Antibody mutations against a winged helix-turn-helix regulator

A tyrosine stands out from one helix of this target, a winged helix-turn-helix transcriptional regulator from Haloarculaceae. Around it, the binding site takes in a neighboring helix, the loop between the two, and a nearby pair of strands.

Target sequence: MSVKQSSISSEWSYENIISLFRKSDEPVLTAPEVADVFGVSTQAANYRLKNLIDRGELKRKQVGGAAVVYWIPRT

Starting antibody Fv: VH: QVQLVQSGSEVKKPGASVTVSCKASGYTFTDDDMHWVRQAPGQGLEWIGWIRPSRGRTNYGQKFEDRVSMTRETSISTAYMELRSLRSDDTAVYYCLTDHLIDGYSVFYWGQGTLVTVSS VL: DIQMTQSPSTLSASVGDRVTITCRASQTISDYLAWYQQKPGKAPNILIYKASTLFNGVPARFSGGGSGTEFTLTISGLQPDDFATYYCQQIVDDPLTFGQGTKVEIK

Folding the sequences together gives this model.
């Protein structure tokens, strides 16, 4: 497990999703990995990750059939 | 093609337990969350919870939290939902649903349903 | 939780009619809405996802519209096979929530 759950608030919010990416020791995360941290369905994670993409707060890349990785863009 | 095949109907007495199985095929079982929903006769659809088959993580609706257990056996691509301490108002058709992505949107495929009748 | 409200609860119609069912979400869900058809004794079948995209094999007389909080399912030229109950579902957040259903009955 590349992300320690004890270092991230468990509240299901956009702010805490971004905090997860900032505190992660992995350069990218997947929707299932985000979902696991917050105890939500993958569907709930997919929706909010897409909104963060649309806001410009994350980027994503498809790396296989259904496999997608997300990260915080460089400034 | 995605297919979910559920166990047969059950008749139970109040206070008993029931376990409904859901065998998946046509996709990688560990890739998708499995949800459970029920529908009482003539009523709408009520969410019970989900299981993530890869690690067995679960999330239950508050109404069911003390009485439901969801498990899976990945070697046979099968999910299980146990409902304990049955009451007459648990009479319903129970469905498994797989959360499968199409175009980045969740699309739910449904099992055929399992009728559970609770009567004395 | 995101509440989904359908209207009407029951709709009486004749073969050939155009019928419209509405669904409202308690908060914006963008276009993350699905429509289902359910016949007695059967599981719901997906008709529409992404608010307006027909699922493979669904007849073209079905159409979906809307985004945000207000959505419609329209059946143009109602057929005997279409007398069923219809549900909307939001696909944005836990728990899964559905509209109360709209029963389309033969007049």
């Amino acid at each position: 497990m590349s992300v320690k759950q004890s270092s991230i608030s468990s509240e299901w919010s956009y702010e805490n999703i971004i905090s997860l990416f900032r505190k992660s020791d992995e350069p990218v995360l997947t929707a299932p990995e985000v979902a696991d941290v917050f105890g939500v369905s993958t569907q709930a994670a997919n929706y909010r990750l897409k909104n963060l993409i649309d806001r410009g707060e994350l980027k994503r890349k498809q790396v296989g059939g259904a496999a997608v990785v997300y990260w915080i863009p460089r400034t | 093609q995605v297919q979910l095949v559920q166990s047969g109907s059950e008749v139970k007495k109040p206070g008993a337990s029931v376990t409904v199985s859901c065998k998946a095929s046509g996709y990688t079982f560990t890739d998708d969350d499995m949800h459970w929903v029920r529908q009482a006769p003539g009523q709408g659809l009520e969410w019970i919870g989900w299981i993530r088959p890869s690690r067995g993580r679960t999330n239950y609706g508050q109404k069911f939290e003390d009485r439901v257990s969801m498990t899976r056996e990945t070697s046979i691509s099968t999910a299980y939902m146990e409902l304990r301490s049955l009451r007459s108002d648990d009479t319903a058709v129970y469905y498994c649903l797989t959360d499968h992505l199409i175009d980045g949107y969740s699309v739910f495929y449904w099992g055929q349903g399992t009728l559970v009748t609770v009567s004395s | 939780d995101i509440q989904m409200t359908q209207s009407p609860s029951t709709l009486s119609a004749s073969v050939g009619d155009r019928v419209t069912i509405t669904c409202r979400a308690s908060q914006t869900i963008s276009d993350y809405l699905a429509w289902y058809q359910q016949k007695p004794g059967k599981a719901p079948n997906i008709l529409i996802y992404k608010a307006s995209t027909l699922f493979n094999g669904v007849p073209a007389r079905f159409s979906g519209g809307g985004s945000g909080t207000e959505f419609t399912l329209t059946i143009s030229g109602l057929q005997p096979d279409d007398f069923a109950t219809y549900y909307c579902q939001q696909i944005v957040d836990d728990p899964l929530t559905f509209g109360q259903g709209t029963k389309v009955e033969i007049k």

All structures and binding effects described here are computed by a structure prediction model, and none has been measured in a laboratory. Antibody residues are marked HC (heavy chain) or LC (light chain) and numbered sequentially along each chain; unmarked residues are the target's. Each candidate is compared with the parent sequence, the best design up to that point.

At the start, CDR-H2 lies against Asp36 and the Gly39–Ser41 loop, with HC Trp50 packed on that loop. CDR-H3 reaches Gln43 and Asn46, while the light chain covers Ser41, Gln43 and Tyr47.

What does LC V92I do in CDR-L3? The candidate is expected to be a much weaker binder. LC Val92 packs against Tyr47, but with isoleucine the antibody has no reliable modelled placement. The contacts do not explain why one added carbon costs so much.

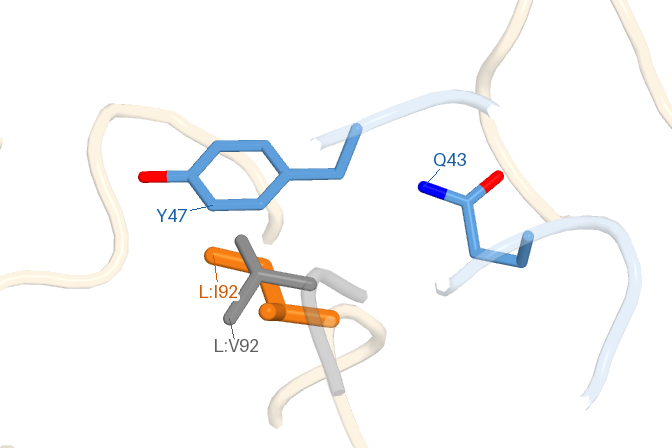
LC V92I near target Gln43 and Tyr47, with the old side chain gray, the new one orange and target residues blue. Each close-up shows one of several predicted models, with close polar atoms joined by dashes; the text follows the consensus of the predictions, so the two can differ.

How does LC D94S fare in the same loop? It is expected to bind more weakly. LC Asp94 rests on Ser41 and hydrogen-bonds to its side chain and backbone. With serine the pose becomes uncertain, perhaps because the shorter side chain cannot reach those partners.

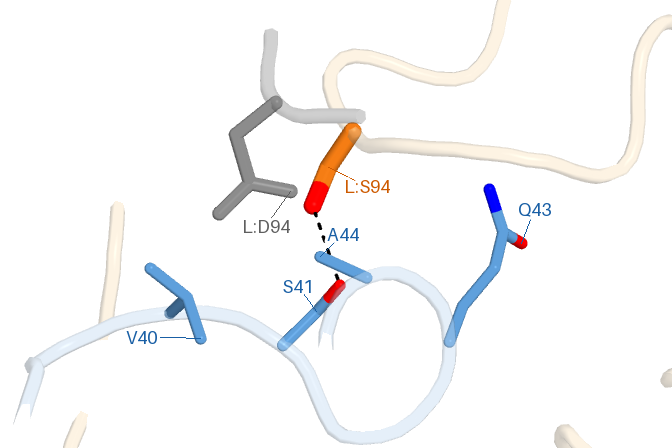
LC D94S beside target Val40, Ser41 and Ala44.

What follows from HC R52L/LC D94L? A far weaker binder is expected. HC Arg52, in CDR-H2, forms a salt bridge with Asp36 and hydrogen-bonds to Thr42 and the Val40 backbone. Leucine side chains can replace neither these bonds nor those of LC Asp94, and no dependable pose emerges. Either mutation could be responsible.

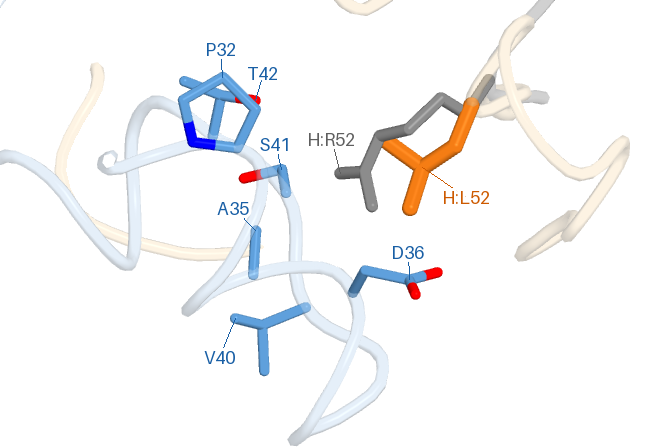
HC R52L near target Asp36, Val40 and Thr42.

And HC R52K/LC S30D? This candidate is expected to be a stronger binder and becomes the parent sequence. HC Lys52 keeps the Val40 backbone bond but gives up Asp36 and Thr42. In CDR-L1, where LC Ser30 only grazed Tyr47, aspartate packs on it and hydrogen-bonds to it, plausibly through the ring's hydroxyl. LC Asp93 loses its salt bridge to Arg48 and takes over a backbone bond to Gln43 from LC Ile91. The gain belongs to the pair.

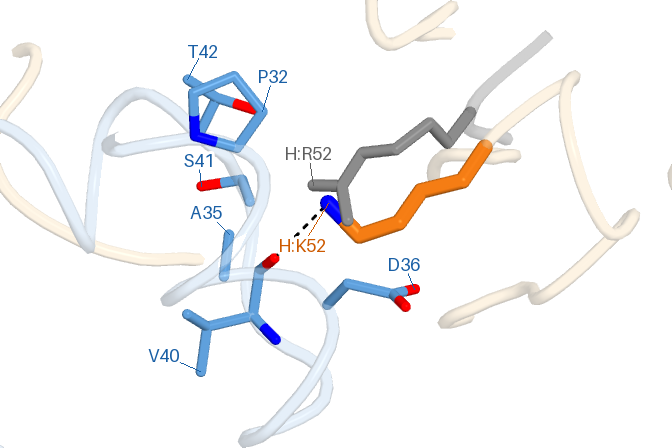
HC R52K near target Asp36, Val40 and Thr42.

What happens with LC I91G in CDR-L3? Stronger binding is expected, and the mutation is carried forward. The isoleucine only brushed Gln43; glycine brushes Gln43 and Tyr47. HC Lys52 now packs on Ala35, while HC Asp99 and LC Asp93 lose bonds to Gln43. These contacts hardly explain the gain, though glycine may give the loop room to settle.

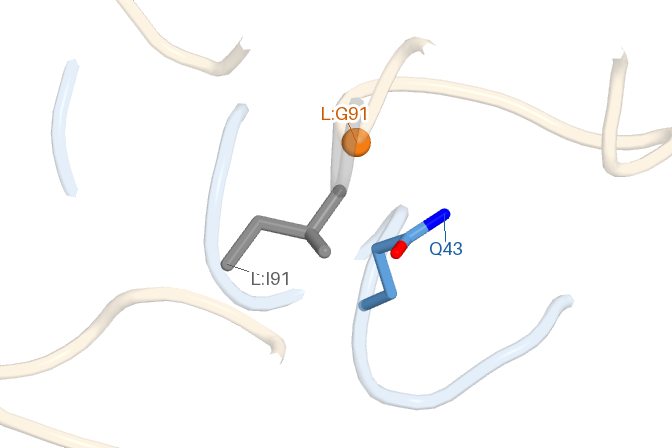
LC I91G beside target Gln43.

How about LC G91Y/D94Y? The expectation is a much weaker binder. Light contact with Gln43 and Tyr47 and the bonds to Ser41 give way to an unresolved pose. Two large rings may crowd CDR-L3, but their effects cannot be separated.

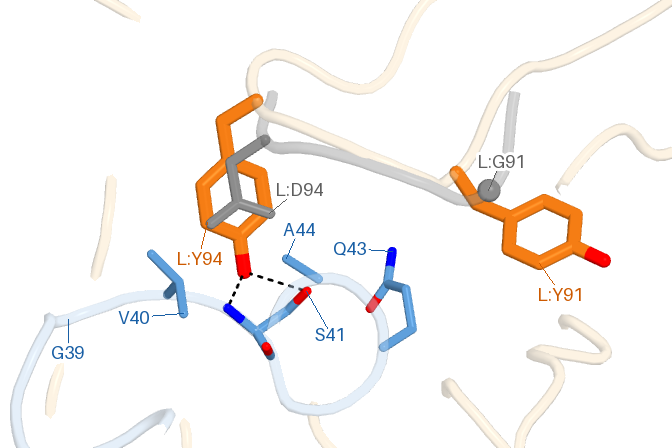
LC G91Y/D94Y near target Val40, Ser41 and Gln43.

What is the effect of HC K52W? Predicted binding falls sharply. Lysine packed on Ala35 and bonded to the Val40 backbone, whereas tryptophan leans on Pro32. HC Arg57 gains a salt bridge to Asp36, but this does not compensate. The position seems to suit a slender donor that can reach the Val40 carbonyl.

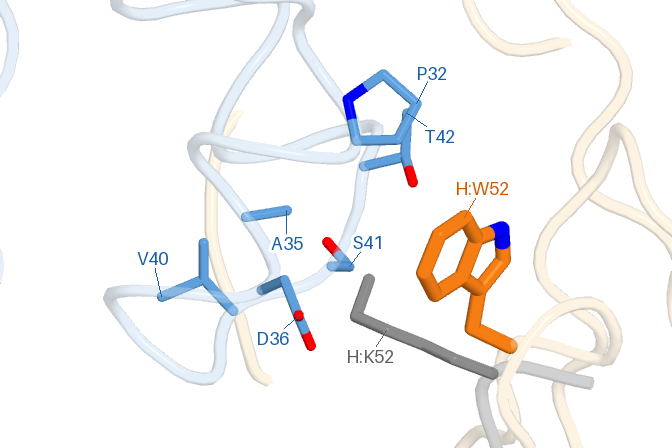
HC K52W among target Pro32, Ala35 and Val40.

What does HC L101N/I102E bring to CDR-H3? It is expected to be a stronger binder, so both mutations join the parent sequence. HC Leu101 skimmed Asn46, and asparagine skims Asn46 and Ala66. Neither residue at HC 102 holds a steady contact. Polar side chains may suit this exposed edge, but the contacts offer no clear cause.

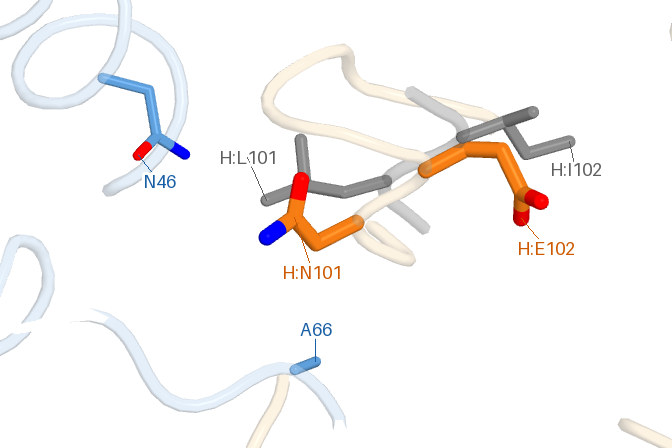
HC L101N/I102E with target Asn46 and Ala66.

Where does HC R57L/LC Q90S lead? Expected binding is about the same, and the parent sequence stays. HC Arg57, in CDR-H2, bonded to the Asp36 backbone and packed on Gly39; leucine only grazes them. LC 90 remains at the fringe of Gln43. LC Asp93 regains its backbone bond to Gln43, possibly offsetting this loss and reduced packing elsewhere.

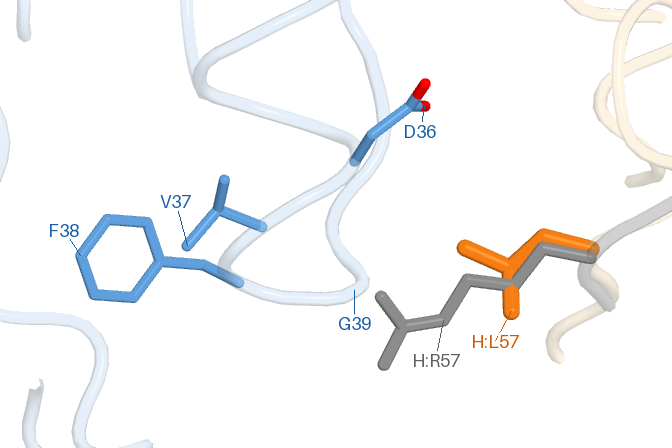
HC R57L near target Asp36 and Gly39.

What comes of LC V92I/P95L? A stronger binder is expected, and this becomes the parent sequence. LC Ile92 packs on Tyr47 as valine did. LC Pro95 had no lasting contact, but leucine bonds to Gln43 through its backbone, perhaps using the amide hydrogen that proline lacks. New hydrogen bonds link HC Asn101 to Asn46, HC Asp103 to Arg60 and LC Asp93 to Ser41, while HC Asp33 and HC Ser106 lose bonds to Thr42 and Gln43. LC V92I alone was strongly unfavorable in the starting design, so its effect appears to depend on its surroundings.

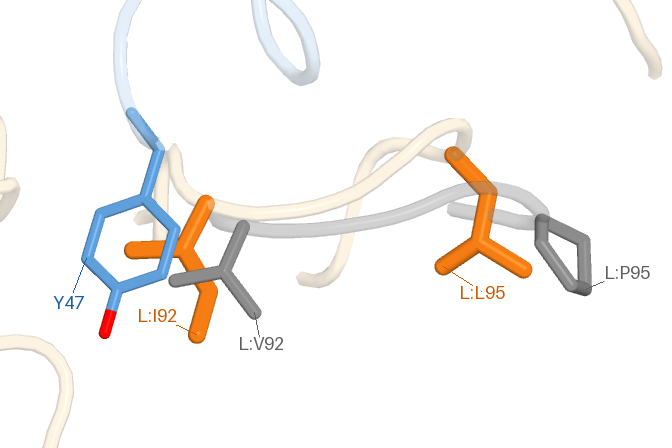
LC V92I/P95L with target Tyr47.

How does LC I92W/D93S compare? It is expected to be a far weaker binder. The parent packs LC Ile92 on Tyr47 and bonds the LC Asp93 backbone to Ser41 and Gln43; the candidate finds no trustworthy pose. Tryptophan may be too bulky, or serine may alter the loop's shape.

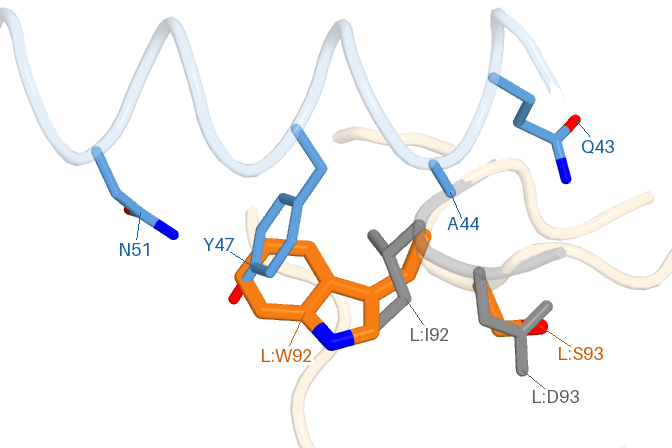
LC I92W/D93S laid onto the earlier design's pose, near target Gln43, Tyr47 and Asn51.

What about HC E102Y/LC G91A? Weaker binding is expected. HC Tyr102 grazes Ala66, as glutamate does in the parent. LC Ala91 packs on Gln43 more closely than glycine, and new hydrogen bonds reach Thr42 and Ala66. Added contact does not guarantee a predicted gain, and the cause of the decline is unclear.

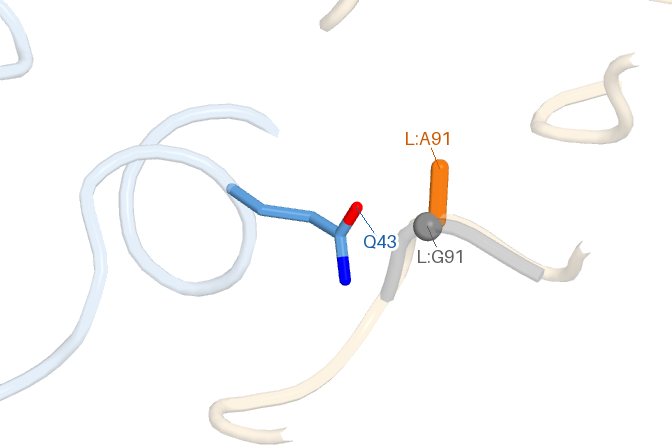
LC G91A beside target Gln43.

What results from LC G91D/I92V? The candidate is expected to be a weaker binder. Valine keeps the Tyr47 packing, and aspartate presses on Gln43 where glycine only brushed it. LC Gln89 loses its bond to Gln43, the LC Asp94 backbone its bond to Ser41, and HC Arg55 its salt bridge to Asp36. A side chain at LC 91 may displace its neighbors, although the valine could also contribute.

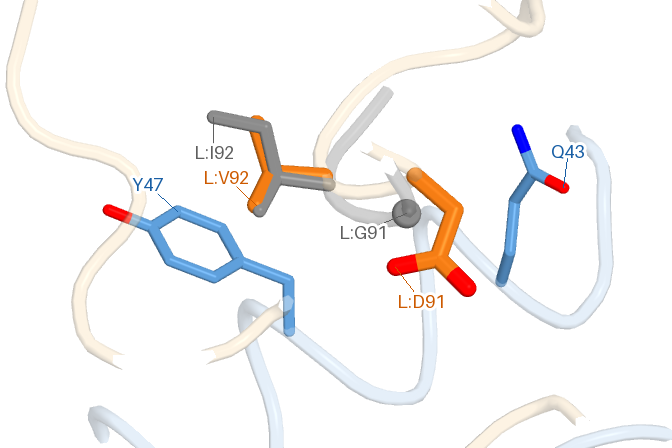
LC G91D/I92V near target Gln43 and Tyr47.

How does HC E102L/LC D94N turn out? Predicted strength is essentially unchanged, so neither mutation is kept. HC 102 loses its faint touch on Ala66. Like aspartate, LC Asn94 packs on Val40 and bonds to the Ser41 backbone, though its own backbone bond to Ser41 disappears, as do bonds elsewhere to Arg60 and Gln43. Shape and hydrogen bonding may matter more than charge at LC 94.

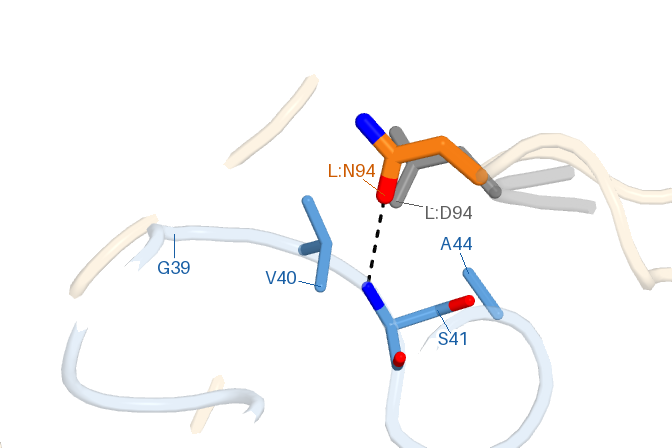
LC D94N beside target Val40 and Ser41.

What does the reversion HC K52R do? It yields an expected weaker binder. Arginine keeps the Val40 bond and replaces lysine's packing on Ala35 and Asp36 with a salt bridge to Asp36. Bonds to Thr42, Gln43 and Tyr47 appear, but those from HC Asn101 to Asn46, HC Asp103 to Arg60 and LC Asp93 to Ser41 vanish. The larger head group may shift the whole antibody.

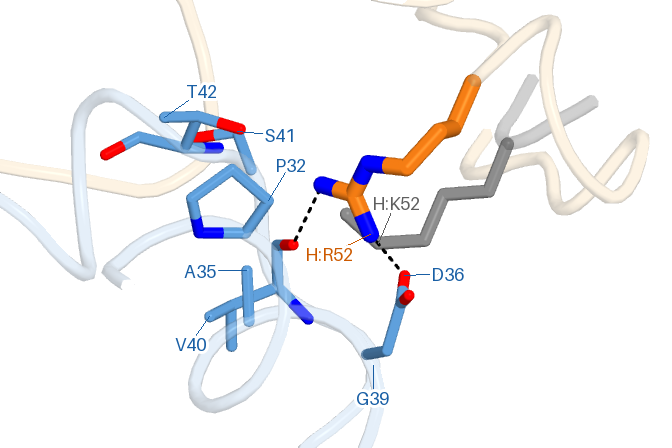
HC K52R among target Ala35, Asp36 and Val40.

What changes with HC R57I? The candidate is expected to bind about as well as the parent sequence, which is retained. Arginine packed on Gly39, while isoleucine lightly meets Gly39 and Asp36. HC Ser54 gains a bond to Asp36 as HC Arg55 loses its salt bridge, and CDR-L3 loses backbone bonds to Ser41. Together with the leucine result, this suggests a tolerant position.

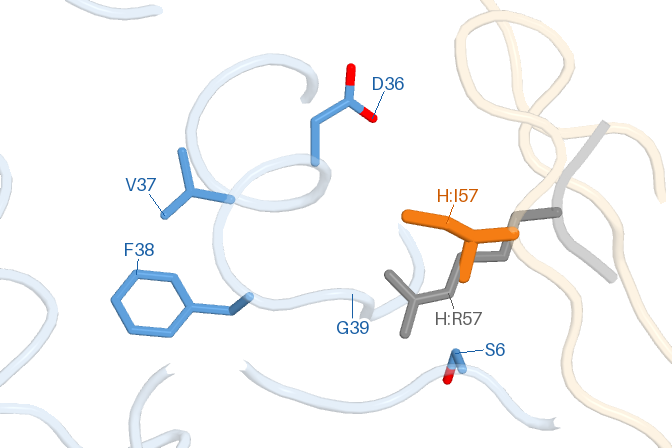
HC R57I near target Asp36 and Gly39.

What is the outcome of HC E102Y/LC I92H? It is expected to be a weaker binder. HC Tyr102 drifts from Ala66, histidine packs on Tyr47 as isoleucine did, and LC Asp30 regains a bond to Tyr47. The contacts leave the drop unexplained, and neither mutation can be singled out.

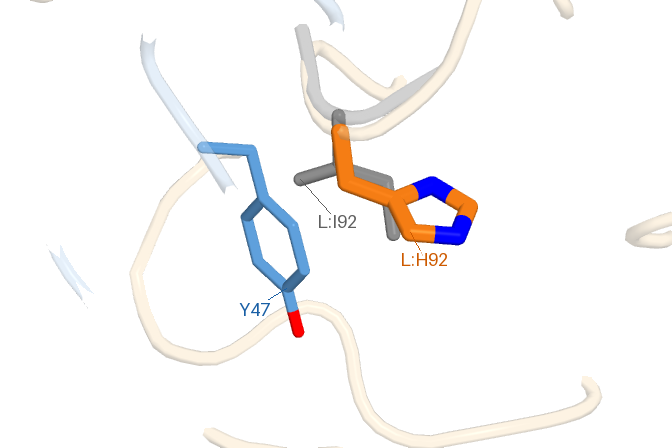
LC I92H beside target Tyr47.

The best design carries HC R52K/L101N/I102E and LC S30D/I91G/V92I/P95L. It is expected to be a much stronger binder than the starting antibody, and its interface is modelled with confidence.

Final sequence: VH: QVQLVQSGSEVKKPGASVTVSCKASGYTFTDDDMHWVRQAPGQGLEWIGWIKPSRGRTNYGQKFEDRVSMTRETSISTAYMELRSLRSDDTAVYYCLTDHNEDGYSVFYWGQGTLVTVSS VL: DIQMTQSPSTLSASVGDRVTITCRASQTIDDYLAWYQQKPGKAPNILIYKASTLFNGVPARFSGGGSGTEFTLTISGLQPDDFATYYCQQGIDDLLTFGQGTKVEIK

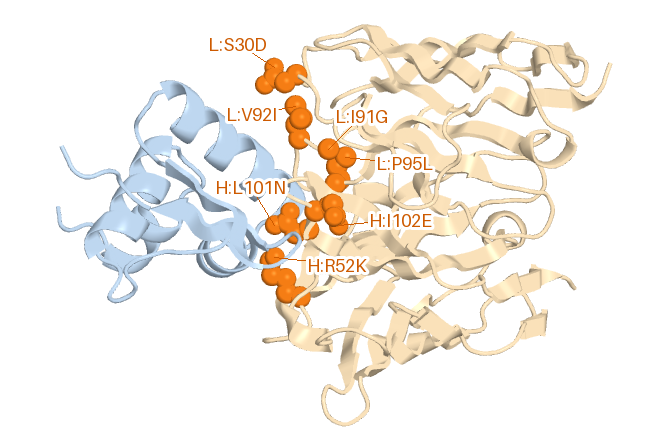
The final complex, with the target pale blue, the antibody pale orange and side chains that differ from the start as orange spheres.

The predictions favor a binder that grips the stretch from Val40 to Gln43 with hydrogen bonds, many involving backbone atoms. On one side, HC Trp50 covers the loop, lysine at HC 52 reaches Val40, HC Asp33 meets Thr42 and HC Arg55 pairs with Asp36. On the other, CDR-L3 does best with glycine at LC 91, aspartate or asparagine at LC 94, and LC 93 and 95 offering their backbones to Gln43. Tyr47 is covered by LC Tyr32 and a branched aliphatic residue at LC 92, isoleucine when paired with LC Leu95. Polar HC Asn101 and HC Asp103 engage Asn46 and Arg60, while HC 57 tolerates substitution.

The predictions disfavor tryptophan or arginine in place of HC Lys52, and serine at LC 94. Evidence from paired mutations also argues, less firmly, against side chains at LC 91, rings at LC 92 or HC 102, and leucine or tyrosine at LC 94.